Reading a nanobody interface, one substitution at a time

The target is an NTP pyrophosphohydrolase from Micrococcales, or possibly one domain of it: MVPGRISVTPRALERVARGVAADHLGVGSSRVSVRLADSNGSLSVSVTSPLRAAPLGSTADAPGLVTRSEQARAGIARDITALSGSQVGSVALRITGVDIVEPRRVV

The starting binder is a nanobody of 113 residues: QVQLQESGGGLVQAGGSLRLSCAASGNIEELNPQGWYRQAPGKEREFVAAIGPYGTPVYADSVKGRFTISRDNAKNTVYLQMNSLKPEDTAVYYCASSALRYWGQGTQVTVSS

Predicted complex (target, then binder):
């Protein structure tokens, strides 16, 4: 059945958090800063990073920055738990800038 | 349901290399993120490496610089290239996905001195 606990060192947890955040924000890991803190047995994650986004109004399906940020917070929390087994109580994003780029979804 | 199958383990001398594979089948929409974990005798499973849905790799300190995780999306296969192996790397290696819900059966890696 599903195993219980996975042993993840504090440094491995920070690397997981930074990598997961970079993945969801669409930027290189070197541009992402994370801080982890214990808050009543759950992990509080603070992320400082740019955000890669499409230009405003470029597609009808592109979410606004608030929605994009909410989606990123949720994905980051989910994936840190998915990879480490650690309970994440909160994810705070500080977006330092927006990299406006056209998506390159070519074949 | 996702089925995961590890392969590529074996016996190798210290300093040698092995490449592990984790082939996935079934409902592949549930695969990401994927990771490698290992369990030595008498120890809990520990994190080794992971790859996010957009391809960003993550490594434990003990393997960074020696191991490389990668994914071939066309084959739904994740690889772990293990170089400069040490006796301390001896363990059963497992791949896992979908919030640790799906696990392979494990593949034994034994590094002799």
């Amino acid at each position: 059945m599903v195993p219980g606990r996975i042993s993840v060192t504090p440094r491995a947890l920070e690397r997981v958090a930074r990598g997961v955040a970079a993945d969801h924000l669409g930027v290189g890991s070197s541009r992402v800063s994370v801080r982890l803190a214990d808050s009543n047995g759950s992990l509080s994650v603070s992320v400082t990073s740019p955000l890669r986004a499409a230009p405003l109004g470029s597609t009808a399906d592109a979410p606004g920055l608030v929605t994009r940020s909410e989606q990123a917070r949720a994905g980051i929390a989910r994936d840190i738990t998915a990879l480490s087994g650690s309970q994440v109580g909160s994810v705070a994003l500080r977006i330092t800038g927006v990299d406006i780029v056209e998506p390159r979804r070519v074949v | 349901q996702v089925q995961l199958q590890e392969s590529g383990g074996g016996l190798v001398q210290a300093g040698g290399s092995l490449r592990l594979s984790c082939a996935a089948s079934g409902n592949i929409e549930e695969l990401n993120p994927q990771g490698w974990y290992r369990q030595a005798p008498g120890k809990e499973r520990e994190f080794v490496a992971a790859i996010g849905p957009y391809g960003t790799p993550v490594y434990a300190d003990s393997v960074k610089g020696r191991f490389t995780i990668s994914r071939d999306n066309a084959k739904n296969t994740v690889y772990l290239q293990m170089n400069s192996l040490k006796p301390e790397d001896t363990a059963v290696y497992y791949c896992a996905s979908s919030a640790l819900r799906y696990w392979g059966q494990g593949t034994q890696v034994t590094v002799s001195s």

Residues are numbered sequentially along each chain, without an antibody numbering scheme. Every structure and binding effect here is computed, and none is measured.

The site spans a helical stretch of the target from Arg11 to His24, another from Arg78 to Ser84, and a loop from Pro3 to Ser7. The binder's CDR2 loop lies along the first stretch, parts of CDR1 and CDR3 meet the second, and framework residues reach the loop. Each step makes one substitution in the best design so far, initially the starting binder.

How would T56S change the interaction with the target? It is predicted to weaken it greatly. The binder's Thr56, in CDR2, rests against the target's Asp23 and hydrogen-bonds to it through both backbone and side chain. Serine keeps the hydroxyl, yet the variant cannot be placed reliably on the target. The missing methyl may help hold that hydroxyl in position.

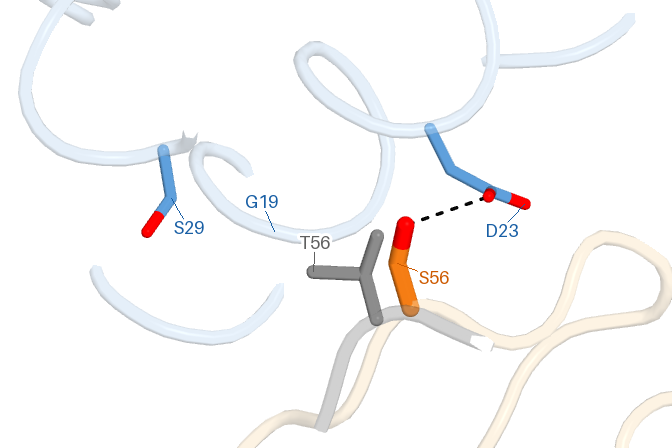
T56S near the target's Gly19, Asp23 and Ser29, with the old side chain gray, the new one orange and target residues blue. In every panel, a dashed line is a polar contact in that particular model; the discussion ignores those that don't recur across predictions.

Would the V58T variant outcompete the best design so far? No, it is predicted to lose. The binder's Val58, also in CDR2, lies against the target's Arg15, Val16 and Gly19. Threonine has a similar shape but loses touch with Gly19, and its hydroxyl probably suits this patch less well than valine's methyl.

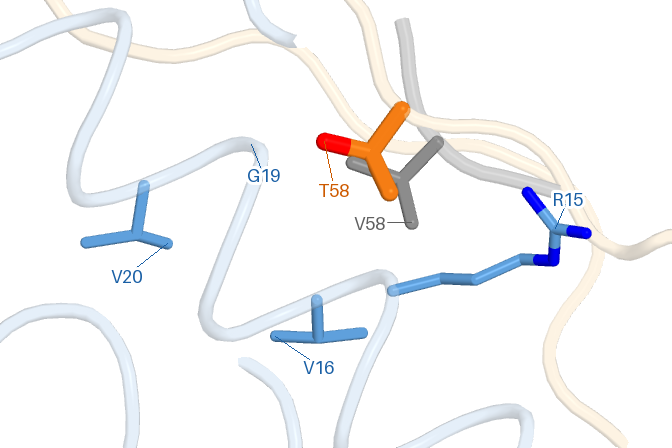
V58T beside the target's Arg15, Val16, Gly19 and Val20.

Where do the predictions put P33K: stronger binder, weaker binder, or no change? Much weaker binder. Pro33, in the binder's CDR1, nestles against the target's Asp79, Ala82 and Leu83. With lysine, no dependable arrangement of the complex emerges. A long, charged chain seems a poor replacement for a compact ring, even with an aspartate nearby.

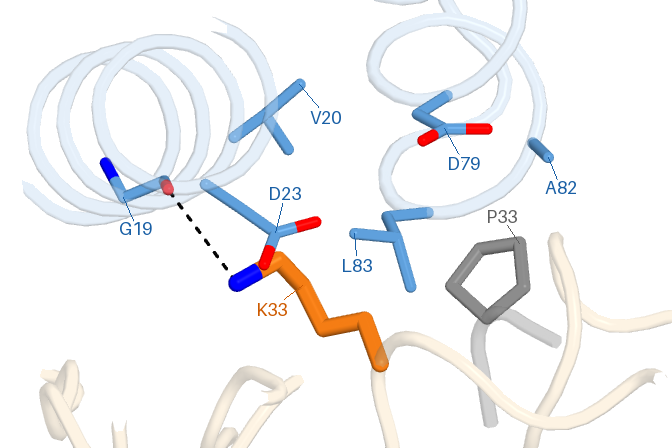
P33K among the target's Asp23, Asp79, Ala82 and Leu83.

Does Y54N make this binder stickier? No, it is expected to be far less sticky. Tyr54, in the binder's CDR2, contacts the target's Asp23 and His24, and its backbone hydrogen-bonds to Asp23. The variant's position on the target is uncertain, so we can only infer that small, polar asparagine cannot stand in for the broad ring.

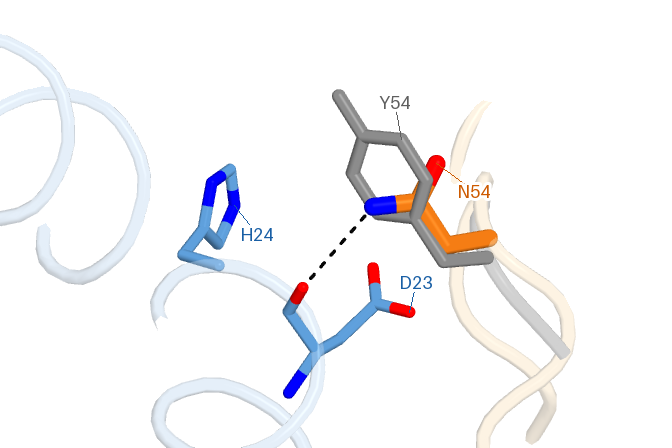
Y54N next to the target's Asp23 and His24.

Is G52D likely to harm binding? Yes, the predicted harm is large. The binder's Gly52, in CDR2, only grazes the target's Asp23. Aspartate would bring bulk and a negative charge close to another negative charge, and either could explain why the model finds no trustworthy fit.

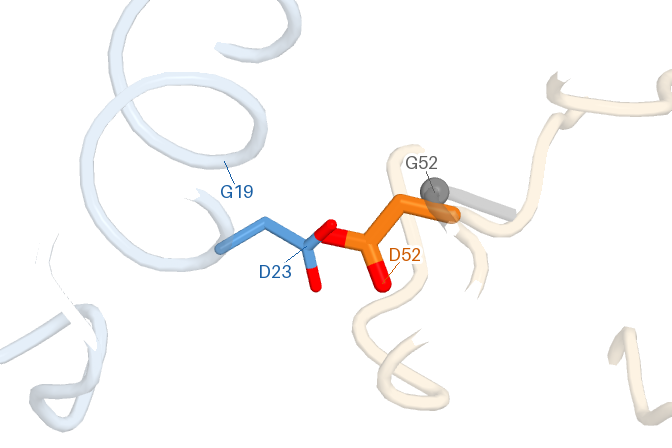
G52D laid onto the earlier design's pose, near the target's Gly19 and Asp23.

What would P33G do to the interaction? In the model, it would weaken it sharply. Glycine removes the binder's ring that meets the target's Asp79, Ala82 and Leu83, and the complex no longer takes a reliable shape. Proline also restrains the backbone, so both surface and stiffness may be lost.

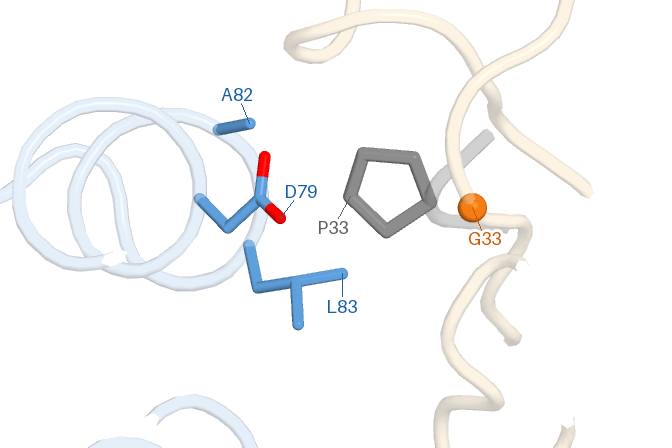
P33G laid onto the earlier design's pose, facing the target's Asp79, Ala82 and Leu83.

Would the A99G variant win the target from the best design so far? Yes, it is predicted to. Ala99, in the binder's CDR3, presses on the target's Ala82, whereas glycine merely brushes it. Less contact does not itself explain a gain, but the methyl may crowd the helix, or glycine may let the loop relax. A99G is carried forward.

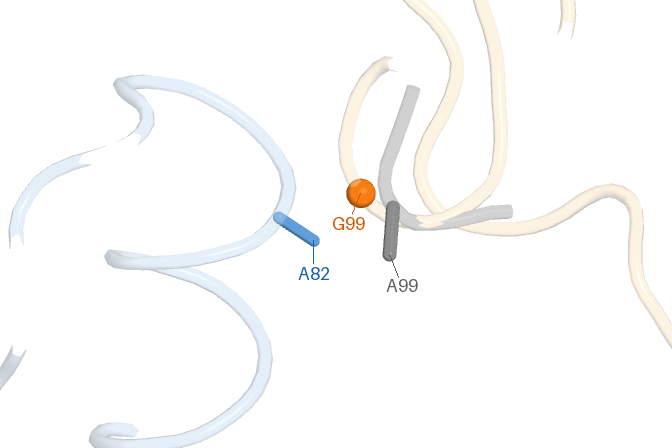
A99G opposite the target's Ala82.

Does G55F sort as stronger, weaker or unchanged? Its computed binding is far weaker. The binder's Gly55 sits in the CDR2 turn and hydrogen-bonds to the target's Asp23 through its backbone. Phenylalanine leaves the binding arrangement unresolved, perhaps because the turn cannot accommodate a side chain while keeping that bond.

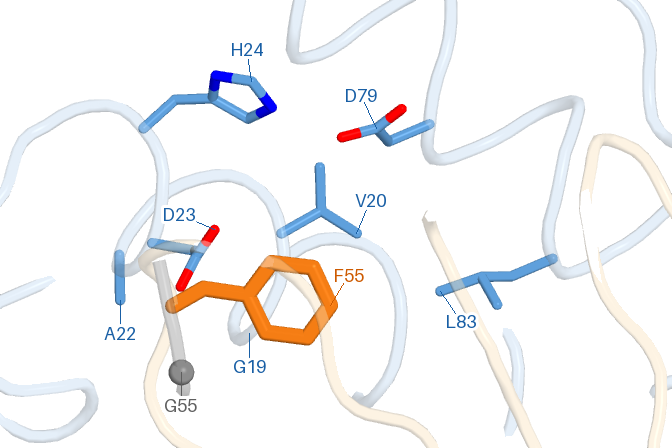
G55F laid onto the earlier design's pose, among the target's Ala22, Asp23, His24 and Leu83.

Is the binder stickier with Y59F? No, it is modelled as about equally sticky. Position 59, at the end of the binder's CDR2, has only glancing contact with the target's Arg15, whether it holds tyrosine or phenylalanine. The hydroxyl appears to add little, and the design keeps Tyr59.

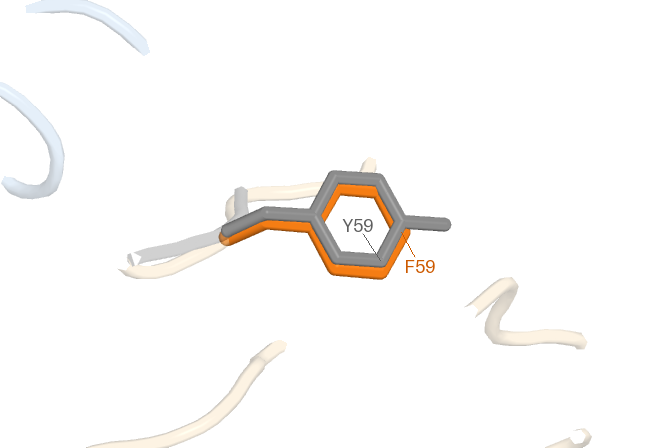
Y59F, with no target residue close enough to be drawn.

Should we expect G52K to hurt binding? Yes, severely, according to the prediction. Lysine offers the opposite charge to the target's Asp23, which the binder's glycine just skims, yet no convincing complex results. Since aspartate and lysine fare alike, lack of room is a likelier explanation than charge.

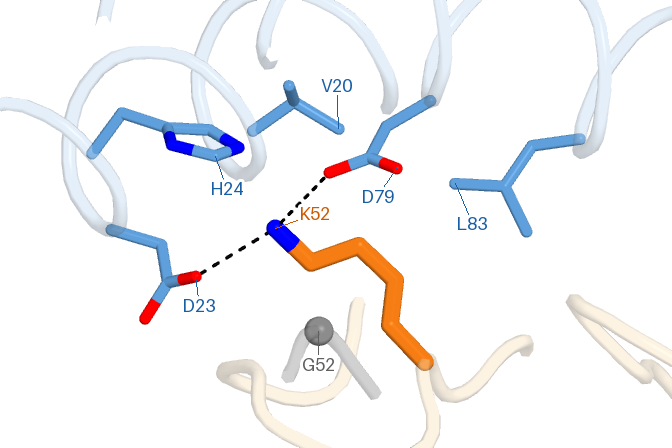
G52K near the target's Asp23, His24, Asp79 and Leu83.

How would P33I alter the interaction? It is expected to weaken it a great deal. Isoleucine is nonpolar, like the binder's proline that rests on the target's Asp79, Ala82 and Leu83, but this variant too lacks a reliable placement. Taken with lysine and glycine, it suggests that proline's particular shape or rigidity matters.

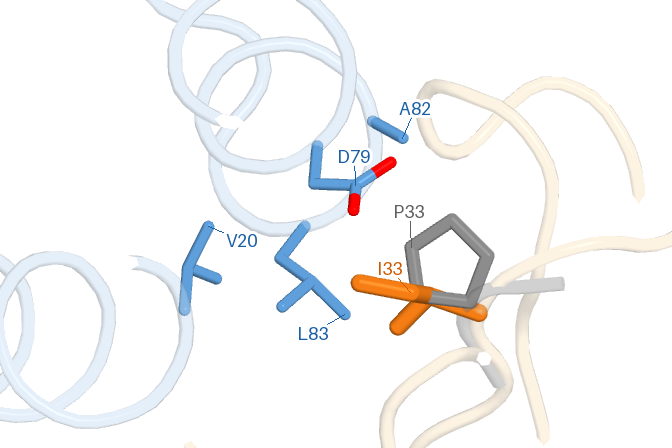
P33I facing the target's Val20, Asp79, Ala82 and Leu83.

Would the G99D variant beat the best design so far? No, it is predicted to lose by a wide margin. The binder's Gly99 sits just off the target's Ala82, and with aspartate the model cannot settle on a complex. Glycine ahead of alanine, with aspartate far behind, fits a spot with little space and no welcome for a charge.

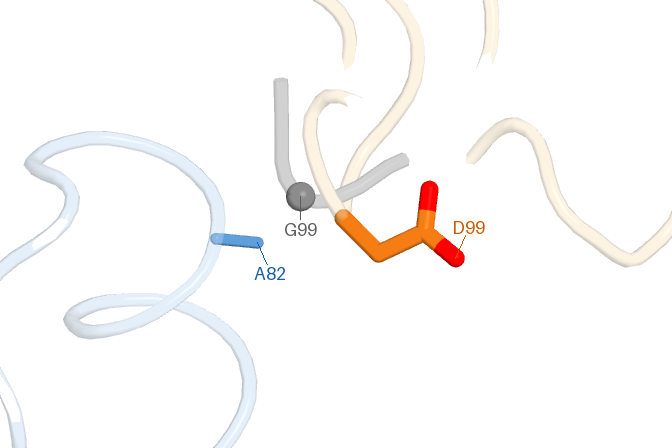
G99D opposite the target's Ala82.

Is Y54L stronger, weaker or no different? Far weaker, by prediction. Leucine keeps the binder's backbone hydrogen bond and side-chain contact with the target's Asp23, and the binder's Thr56 even gains contact with the target's Gly19. These contacts do not explain the drop, though leucine and asparagine both lack tyrosine's aromatic ring.

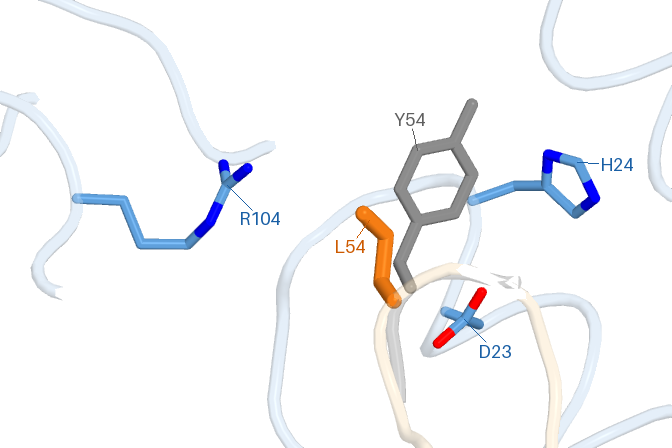
Y54L near the target's Asp23, His24 and Arg104.

Does G52E make the binder stickier? No, the model makes it much less sticky. Where the binder's glycine lies lightly against the target's Asp23, glutamate adds length and a like charge, and the docking becomes unreliable. Crowding again seems likely, perhaps compounded by repulsion.

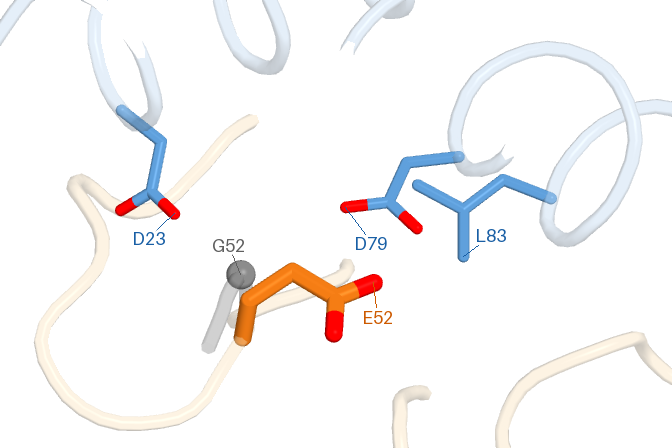
G52E laid onto the earlier design's pose, near the target's Asp23, Asp79 and Leu83.

Is G55S likely to damage binding? Yes, the computed loss is large. Even small serine, replacing the binder's glycine that hydrogen-bonds to the target's Asp23, leaves no dependable fit. Glycine can take backbone angles that other residues resist, and a need for these would account for both serine and phenylalanine.

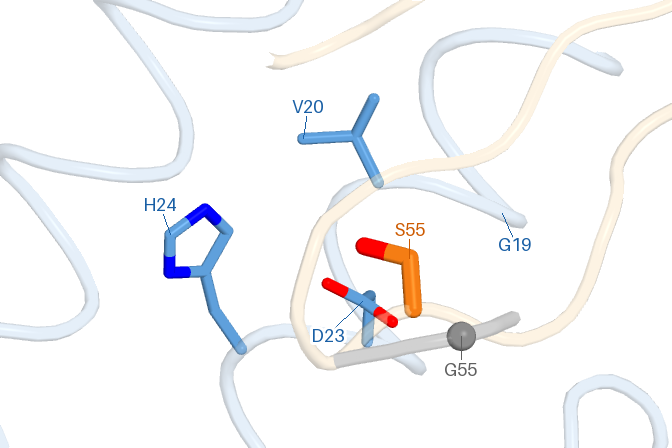
G55S laid onto the earlier design's pose, near the target's Gly19, Val20, Asp23 and His24.

How would G52A affect the interaction? It is predicted to strengthen it. Alanine turns the binder's faint touch on the target's Asp23 into real packing. The binder's Pro53 takes over from Pro33 in contacting the target's Asp79, and its Thr56 reaches the target's Gly19. A methyl seems to fill a gap too small for the larger residues. G52A joins A99G in the best design so far.

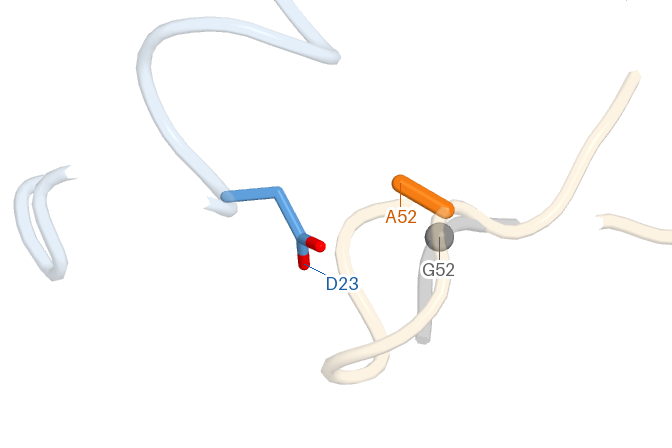
G52A beside the target's Asp23.

Would the A52T variant outcompete that design? No, it is expected to lose heavily. Threonine trades alanine's packing for a hydrogen bond to the target's Asp23, while the binder's Gly55 loses its own bond to that residue. Farther off, the binder's Phe47 gains a backbone bond to the target's Ser7, but its Glu44 and Arg45 lose packing against the target's Ser7 and Ile6, respectively. The branched side chain probably overfills the gap and shifts the binder.

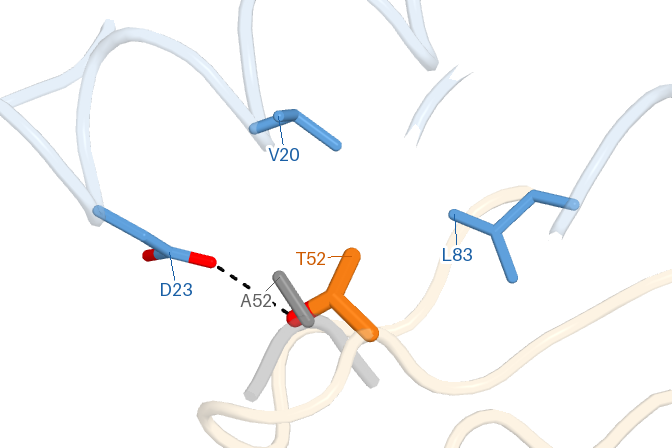
A52T among the target's Val20, Asp23 and Leu83.

Which bin takes P53R: stronger, weaker or no change? Stronger, in the prediction. The binder's Pro53, in CDR2, simply leans on the target's Asp79. Arginine forms a salt bridge with it and adds a backbone hydrogen bond to the target's Asp23, which proline, lacking an amide hydrogen, cannot donate. The binder's Pro33 regains the target's Asp79, and its Lys64 no longer sits near the target's like-charged Arg18. These gains apparently outweigh placing the new arginine near the target's Arg78. P53R is kept.

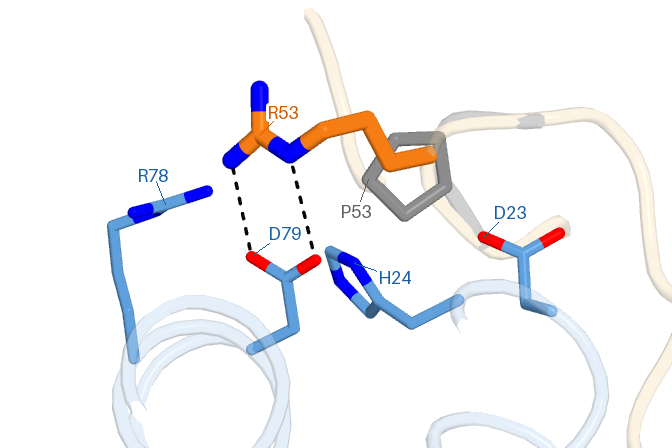
P53R near the target's Asp23, His24, Arg78 and Asp79.

Does Q34R make the binder stickier? No, predicted stickiness stays about the same. In the binder's CDR1, glutamine and arginine alike scarcely reach the target's Leu83. Elsewhere, the binder's Phe47, Gly99 and Leu100 gain contacts with the target's Ala12, Ala82 and Ser84, respectively, while its Trp103 loses the target's Pro3. These shifts bring no clear benefit, and Gln34 stays.

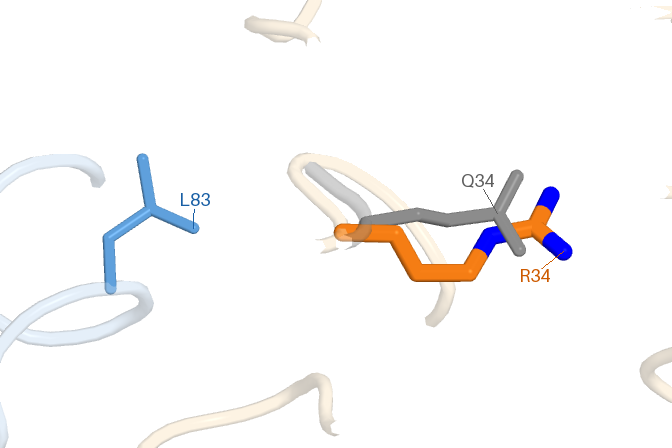
Q34R beside the target's Leu83.

The best design overall carries G52A, P53R and A99G. It is predicted to bind far better than the start, and its interface is modelled with confidence.

Its sequence is: QVQLQESGGGLVQAGGSLRLSCAASGNIEELNPQGWYRQAPGKEREFVAAIARYGTPVYADSVKGRFTISRDNAKNTVYLQMNSLKPEDTAVYYCASSGLRYWGQGTQVTVSS

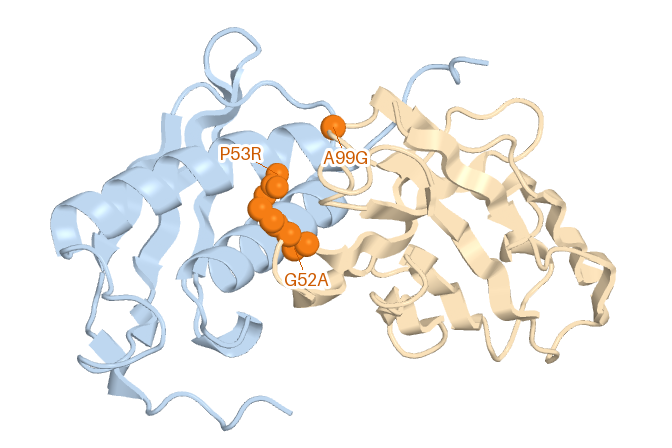
The whole final complex, with the target pale blue, the binder pale orange and the side chains that differ from the start as orange spheres.

What does this target want from a binder? Above all, the predictions favor a CDR2 loop fitted closely around the target's Asp23, with backbone hydrogen bonds from binder positions 53 through 56. That means small alanine at 52, arginine at 53 to reach the target's Asp79, aromatic tyrosine at 54, glycine at 55 and threonine at 56. They also favor nonpolar valine at 58 against the same helix, and proline at 33 and glycine at 99 against the helix bearing the target's Ala82.

The rest of the modelled interface goes untested by substitution. The binder's Asp61 forms salt bridges with the target's Arg11 and Arg15, and its Glu44 with the target's Arg5. The binder's Tyr37, Arg45, Leu100 and Trp103 hold the target's loop from Pro3 to Ser7, while its Phe47 and Ala50 cover the target's Val16 and Leu83.

The predictions argue against anything larger than alanine at binder position 52, side chains at 55, a negative charge at 99, and giving up the rings at 33 and 54. Even mild-looking swaps at 56 and 58 cost predicted binding, whereas those tried at 34 and 59 change little. Near the target's Asp23, a close fit appears to count for more than an extra charge or hydrogen bond that needs more room.